Nanobody design against a Flavobacteriaceae fibronectin type-III domain-containing protein

The starting design is a nanobody that lies along a short strand of its target, a fibronectin type-III domain-containing protein from Flavobacteriaceae, and reaches the neighbouring loops. All structures and binding outcomes here are predictions from modelled interfaces, not measurements.

Target: MKRWILCLSLLCFSCDDITEVEDISEETLVVLAPVNDAVVITNNLTFTWEGVEAAETYHLQIATPNFASAVQIVKDTTLNTTSFATTLNNNSYQWRVRAEKSGYHTTYTTQNFRVEE

Starting nanobody: QVQLVESGGGLVQAGGSLRLSCAASGATDSIKFMTWFRQAPGKEREFVAAVLLSGGSTTYLPSVKGRFTISRDNAKNTVYLQMSSLKPEDTAVYYCGGHGVWFSASKAYADYWGQGTQVTVSS

The predicted pose of the binder on its target:
């Protein structure tokens, strides 16, 4: 059965043709690595998180030392995967990622970390 | 894989000193950081100190900084925790942790854990 029974023969077809955009704004994105206050031995890092089922893209940013007092936004990228690999110099960083779909998005999930090769 | 064995715990008077050891055996090439955590009765396990095995860089819990020193002996695959100016609040089971890629001062995590050694500081 279609999601609606349409009011008029033409209007019923129109209602069935409407594509609803799933609002993901209340979903929480779970980060896997690096976790908060991590000290990582390698300059070659892979950032990973759990996918949000309805998400189309993810927006990832990396700042040094943090976003509130950023000296530099080192990465600012949109991805359709749940991982991102990059090389970082030894420093203190903060990274954050959110899921996005059609103008809706989760809040950013934010972690501090340090690279010490 | 990797086994970690702590030793050197015991009873000591406040203001005293104690040296803990953690001997690593097995596939030790996979370990890049070694850590000490502690767990007091009724409390969560908390980070105490870490050492990067290749370069010797260290990190400490602020309340122990200046009193505790973490070090390593390359020939023995062993790390030590030299504890000085001990206080009753340092009483806990001390656990050694082994880590391949990372550690966190905010999260009680290790790839490998030892079984722990009791430290009791009497007033």
């Amino acid at each position: 059965m279609k999601r609606w029974i349409l009011c008029l023969s033409l209007l019923c077809f129109s209602c069935d043709d409407i594509t609803e955009v799933e609002d993901i704004s209340e979903e929480t994105l779970v980060v896997l690595a690096p976790v908060n206050d991590a000290v990582v031995i390698t300059n070659n890092l892979t950032f990973t998180w759990e996918g949000v089922e309805a998400a189309e893209t993810y927006h990832l940013q990396i700042a040094t030392p943090n976003f509130a007092s950023a000296v530099q936004i080192v990465k600012d990228t949109t991805l359709n995967t749940t991982s991102f690999a990059t090389t970082l110099n030894n420093n203190s960083y903060q990274w954050r990622v959110r899921a996005e779909k059609s103008g809706y998005h989760t809040t950013y999930t934010t972690q501090n970390f340090r690279v010490e090769e | 894989q990797v086994q970690l064995v702590e030793s050197g715990g015991g009873l000591v008077q406040a203001g005293g000193s104690l040296r803990l050891s953690c001997a690593a055996s097995g596939a030790t090439d996979s370990i890049k950081f070694m850590t000490w955590f502690r767990q007091a009765p009724g409390k969560e396990r908390e980070f105490v100190a870490a050492v990067l095995l290749s370069g010797g860089s260290t990190t400490y819990l602020p309340s122990v900084k200046g009193r505790f020193t973490i070090s390593r002996d390359n020939a023995k695959n062993t790390v030590y925790l030299q504890m000085s100016s001990l206080k009753p609040e340092d009483t806990a089971v001390y656990y050694c942790g082994g880590h391949g890629v990372w550690f966190s001062a905010s999260k009680a995590y290790a790839d490998y854990w030892g079984q722990g050694t009791q430290v009791t500081v009497s007033s």

Numbering is sequential along each chain, rather than by an antibody scheme. In CDR3, Val101 and Phe103 pair backbone to backbone with target Ile41 and Val39, while Ser104 and Ser106 hydrogen-bond to the target's Asn36 backbone and Asp37, respectively. Binder Lys32, Phe33 and Leu52 gather around target Ile41, and Ser57 and Thr59 in CDR2 hydrogen-bond to target Glu116 and Arg114. Each trial alters the template, meaning the best design so far.

Trial 1 makes H99G in CDR3, where the histidine has no stable contact with the target. Predicted affinity is higher, and this becomes the template. Glycine forms no lasting contact either, so the benefit may be indirect, perhaps through how the loop settles.

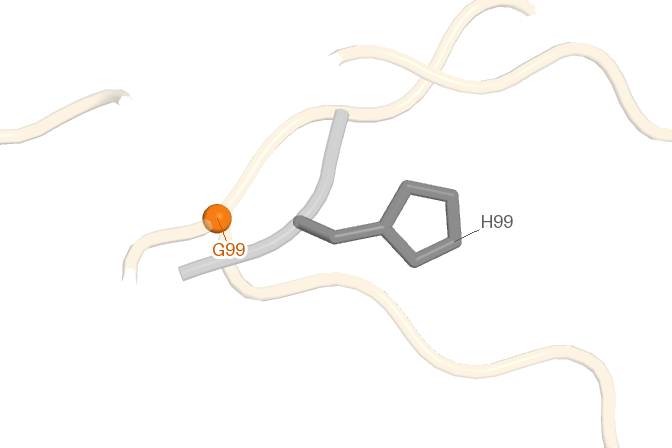
H99G has no target residue near enough to draw; close-ups show the old side chain in gray, the new in orange and target residues in blue. The close-ups each come from a single predicted structure, whose polar contacts are dashed; the text counts only contacts that most of the models share.

Trial 2 introduces W102M, replacing a tryptophan that rests against target Val35 and Val40. The design ranks higher and is carried forward. Methionine keeps Val40 and exchanges Val35 for Pro34 and Ala38, suggesting that a flexible nonpolar chain fits this patch better than a rigid ring. Elsewhere, binder Lys107 gains contact with target Asn36, and Leu52 leaves target Ile41.

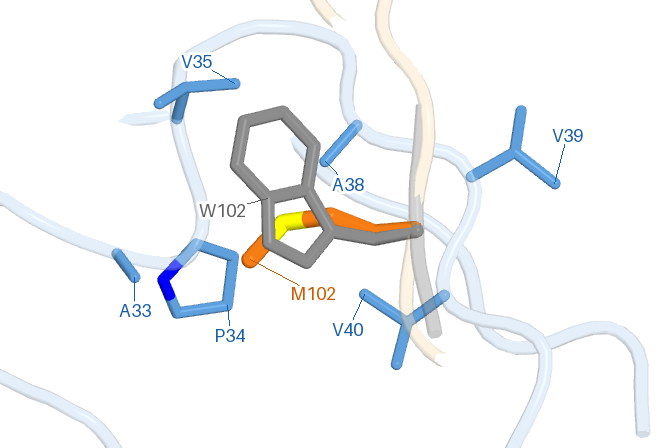
W102M beside target Pro34, Val35, Ala38 and Val40.

Trial 3 combines F33W and S57K. The phenylalanine lies against target Ile41, and the serine now only grazes target Glu116. The pair is predicted to weaken binding sharply, and the template stays. No reliable pose emerges, so any attraction between lysine and Glu116 cannot be judged.

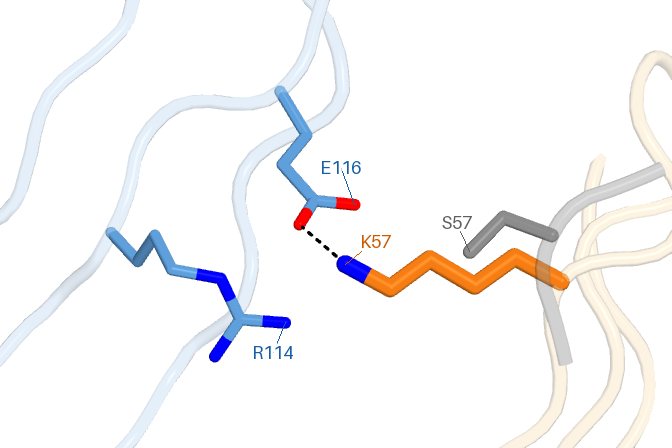
S57K with target Arg114 and Glu116.

Trial 4 tries G99L, at a glycine that just brushes target Ile41. It ranks far lower, with no dependable pose. A branched side chain may disturb the base of CDR3, though size alone is a poor explanation, since the starting design accommodates histidine here.

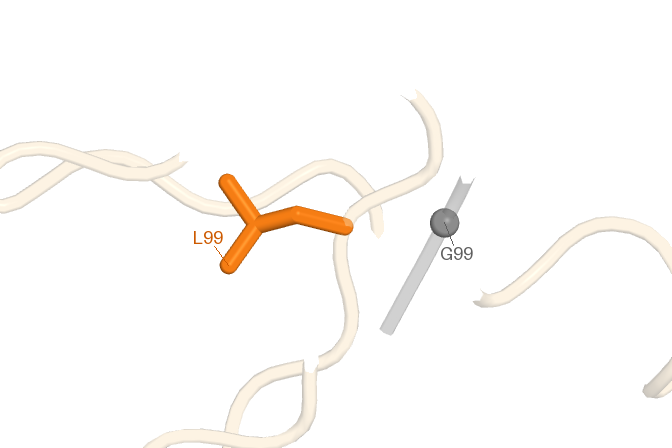
G99L, with no target residue close enough to show.

Trial 5 is S104A, at the serine that hydrogen-bonds to the backbone of target Asn36. Predicted affinity is much lower, and the model cannot place the nanobody with confidence. Alanine lacks only the hydroxyl, which suggests that this group helps anchor CDR3 to the target loop.

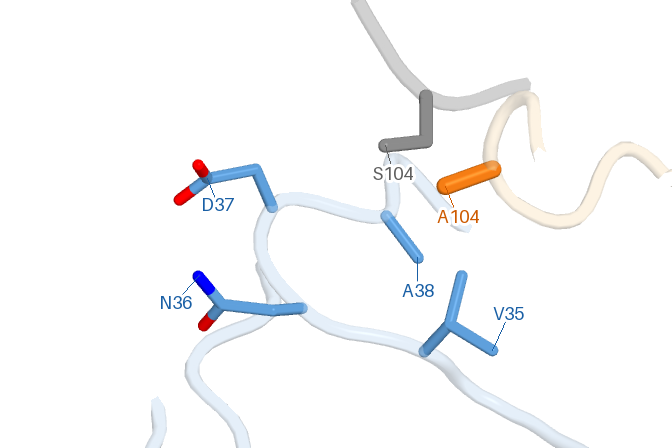
S104A near target Val35, Asn36, Asp37 and Ala38.

In trial 6, L52Y replaces the CDR2 leucine lying against target Glu116. The variant ranks far below the template. Tyrosine keeps that contact and adds a hydrogen bond to Glu116, so the contacts do not explain the drop. The ring may be an awkward shape for this site.

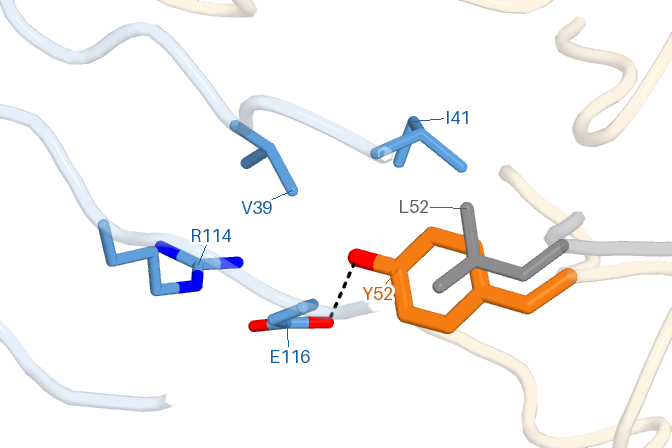
L52Y among target Val39, Ile41, Arg114 and Glu116.

Trial 7 pairs L52F with Y109S, changing the leucine beside target Glu116 and a CDR3 tyrosine that leans on target Val35. Predicted affinity falls steeply. Phe52 touches target Val39 and Glu116, and binder Ser54 bonds to the backbone of target Glu117, but Ser109 makes no persistent contact. Binder Ser104 and Ser106 also lose their bonds to Asn36 and Asp37. That loosened loop may account for the result, and either substitution could cause it.

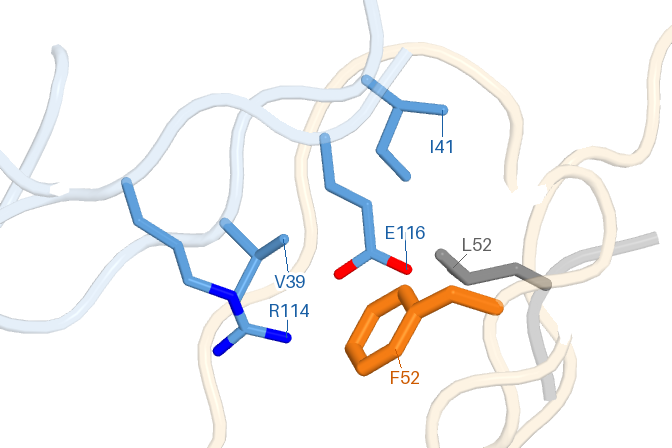
L52F with target Val39, Ile41, Arg114 and Glu116.

Trial 8 makes A105S and K107Y. The alanine lightly touches target Asp37, and the lysine lies along target Val35 and Asn36. This design ranks lower and is set aside. Ser105 gains a backbone hydrogen bond with Asp37 and Tyr107 keeps the lysine's partners, while binder Leu52 regains target Ile41 and Met102 loses target Ala38. These mixed changes give no clear cause.

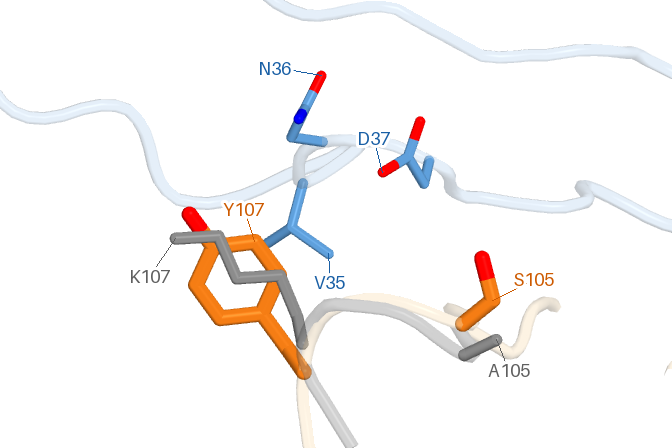
A105S and K107Y alongside target Val35, Asn36 and Asp37.

Trial 9 tests F103I, where phenylalanine both covers target Val39 and pairs with its backbone. The substitution is predicted to weaken binding greatly, and leaves the pose uncertain. Isoleucine is also nonpolar, so the phenyl ring's particular size and shape probably matter.

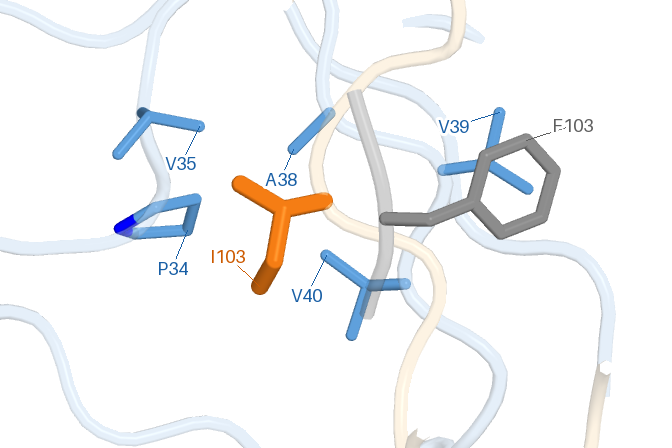
F103I, overlaid on the earlier design's pose, near target Ala38, Val39 and Val40.

Trial 10 takes L52F alone, again replacing the leucine against target Glu116. It ranks much lower and yields no trustworthy pose. Phenylalanine is therefore costly even without Y109S, and together with the tyrosine result this points to a poor fit for aromatic rings here.

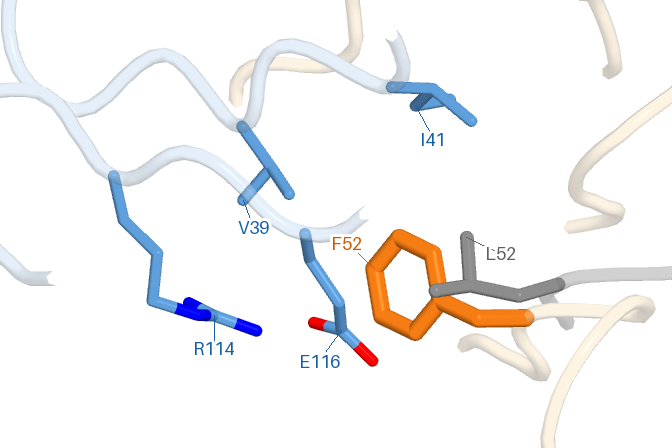
L52F near target Val39, Ile41, Arg114 and Glu116.

Trial 11 isolates F33W, at the CDR1 ring that meets target Ile41. Predicted affinity is far lower, without a convincing pose. The larger ring plausibly crowds the space around Ile41. This substitution could suffice to explain trial 3, leaving the effect of S57K unknown.

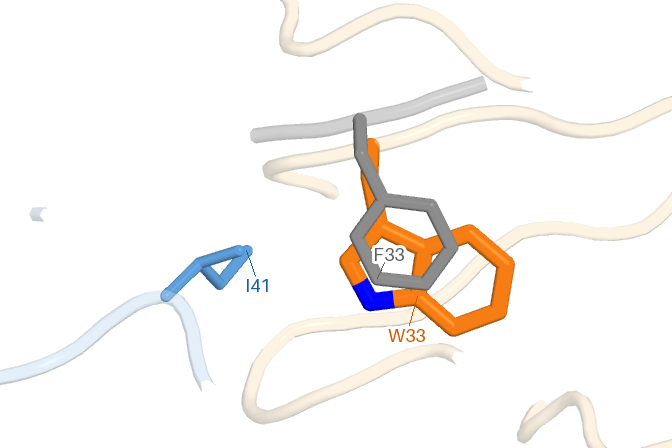
F33W next to target Ile41.

Trial 12 brings in S106D, where serine sits against target Asp37 and hydrogen-bonds to it. The design drops far down the ranking, and its placement is unresolved. Aspartate would replace a hydrogen-bond donor with a negative charge facing another, so repulsion is a likely cause.

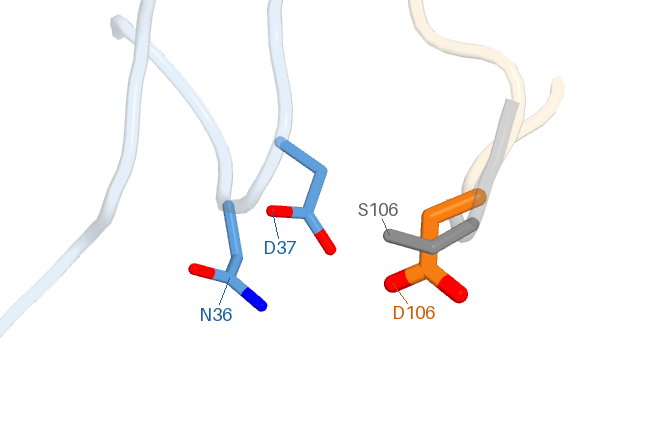
S106D with target Asn36 and Asp37.

Trial 13 joins L52I and A105L, at the leucine touching target Glu116 and the alanine skimming target Asp37. Together they are predicted to strengthen binding, and both enter the template. Ile52 reaches target Ile41 as well as Glu116, while Leu105 rests on target Val39 and pairs with the Asp37 backbone. Binder Met102 loses target Ala38, and Lys107 loses Val35 and Asn36. Better nonpolar coverage of the strand probably outweighs those losses, though neither substitution can be credited separately.

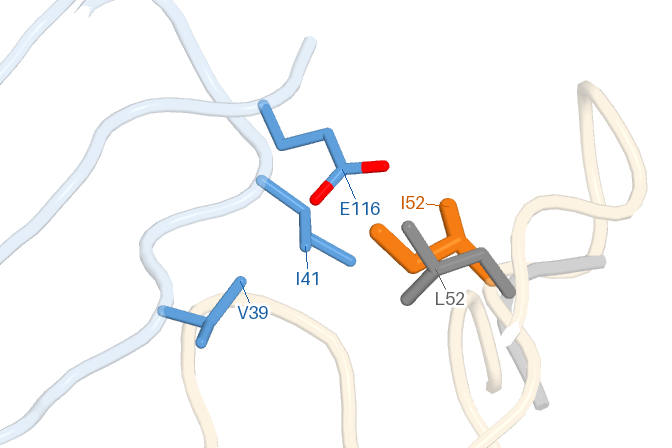
L52I beside target Val39, Ile41 and Glu116.

Trial 14 applies V101E and L105N. The valine pairs with the backbone of target Ile41, and the leucine contacts target Val39 and the Asp37 backbone. Predicted affinity is much lower, and no firm pose is found. Both substitutions bring polar groups toward a largely nonpolar strand, and either may be responsible.

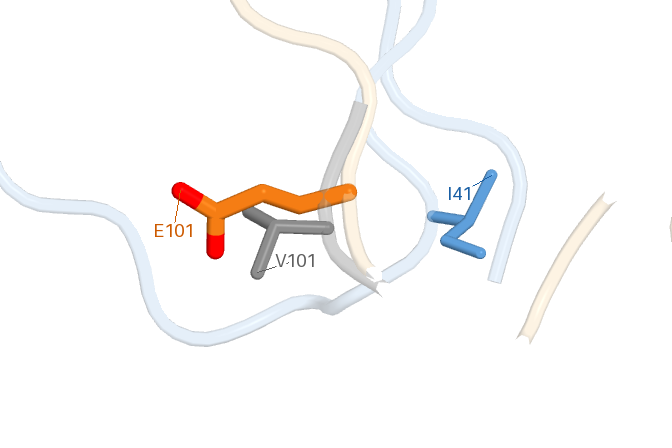
V101E, laid onto the earlier design's pose, with target Ile41.

Trial 15 is G55S, at a CDR2 glycine with no regular target contact. The ranking is essentially unchanged, and the template keeps glycine. Serine also stays clear of the target, consistent with a position outside the interface.

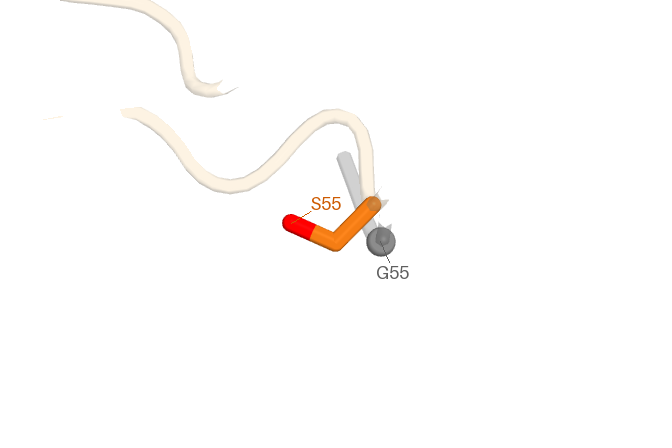
G55S, with no target residue within drawing range.

Trial 16 couples I52V with S104T. The isoleucine touches target Ile41 and Glu116, and the serine bonds to the target's Asn36 backbone. These conservative changes are predicted to weaken binding severely, with no credible pose. Valine may reach less well, or threonine's extra methyl may misalign its hydroxyl; the trial cannot separate the two.

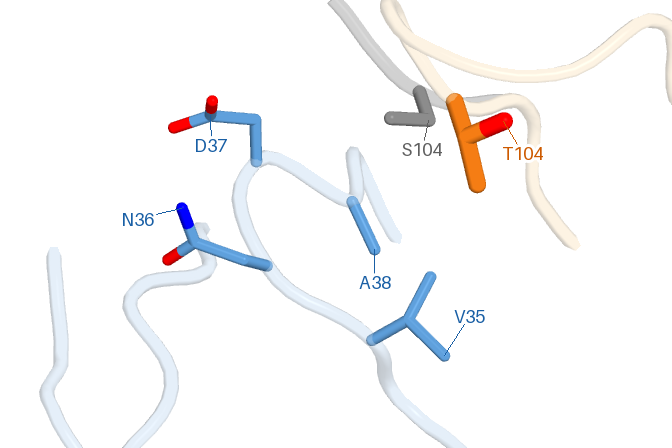
S104T near target Val35, Asn36, Asp37 and Ala38.

Trial 17 makes F103W and L105I, at residues that both lie on target Val39 and pair with the backbones of Val39 and Asp37, respectively. The design ranks far lower. Trp103 retains the phenylalanine's contacts, whereas Ile105 loses Val39 and the backbone bond, only glancing off Asp37. Branching near the backbone may hinder isoleucine, or the larger ring may displace it.

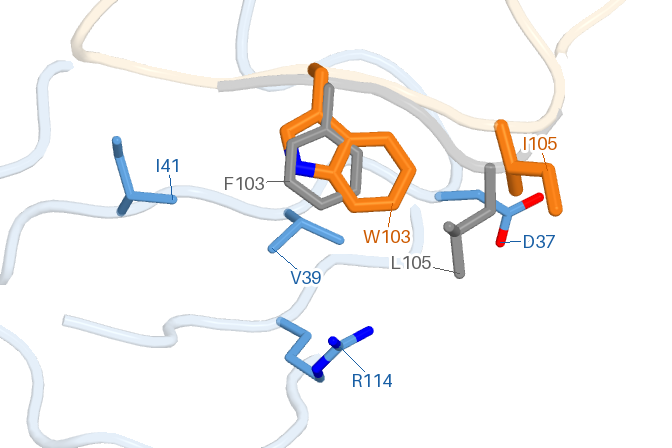
F103W and L105I with target Asp37, Val39, Ile41 and Arg114.

The best design overall comes from trial 13 and carries L52I, H99G, W102M and A105L. It ranks far above the start, with a confidently modelled interface.

Final nanobody: QVQLVESGGGLVQAGGSLRLSCAASGATDSIKFMTWFRQAPGKEREFVAAVILSGGSTTYLPSVKGRFTISRDNAKNTVYLQMSSLKPEDTAVYYCGGGGVMFSLSKAYADYWGQGTQVTVSS

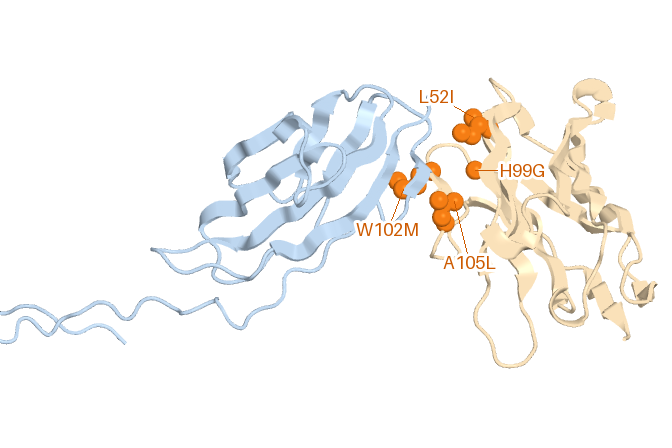
The whole final complex, with the target pale blue, the binder pale orange and side chains that differ from the start as orange spheres.

The predictions favor a binder that pairs its CDR3 backbone with target Asp37, Val39 and Ile41, through Leu105, Phe103 and Val101, and surrounds that strand with closely fitted nonpolar side chains. Binder Phe103 and Leu105 cover target Val39, flexible Met102 meets target Pro34 and Val40, and Lys32, Phe33 and Ile52 enclose target Ile41. The target's Asn36 and Asp37 loop appears to want small hydroxyl side chains, supplied by Ser104 and Ser106. Binder Ser57 and Thr59 provide hydrogen bonds to target Glu116 and Arg114, and glycine is preferred at binder position 99.

The same predictions argue against aromatic rings at binder position 52, tryptophan at 33, leucine at 99, isoleucine at 103, alanine at 104 and a negative charge at 106. Polar replacements at 101 and 105 are also suspect, though tested only in combination. On this surface, side-chain shape seems to matter greatly, and an added hydrogen bond does not by itself ensure a higher rank.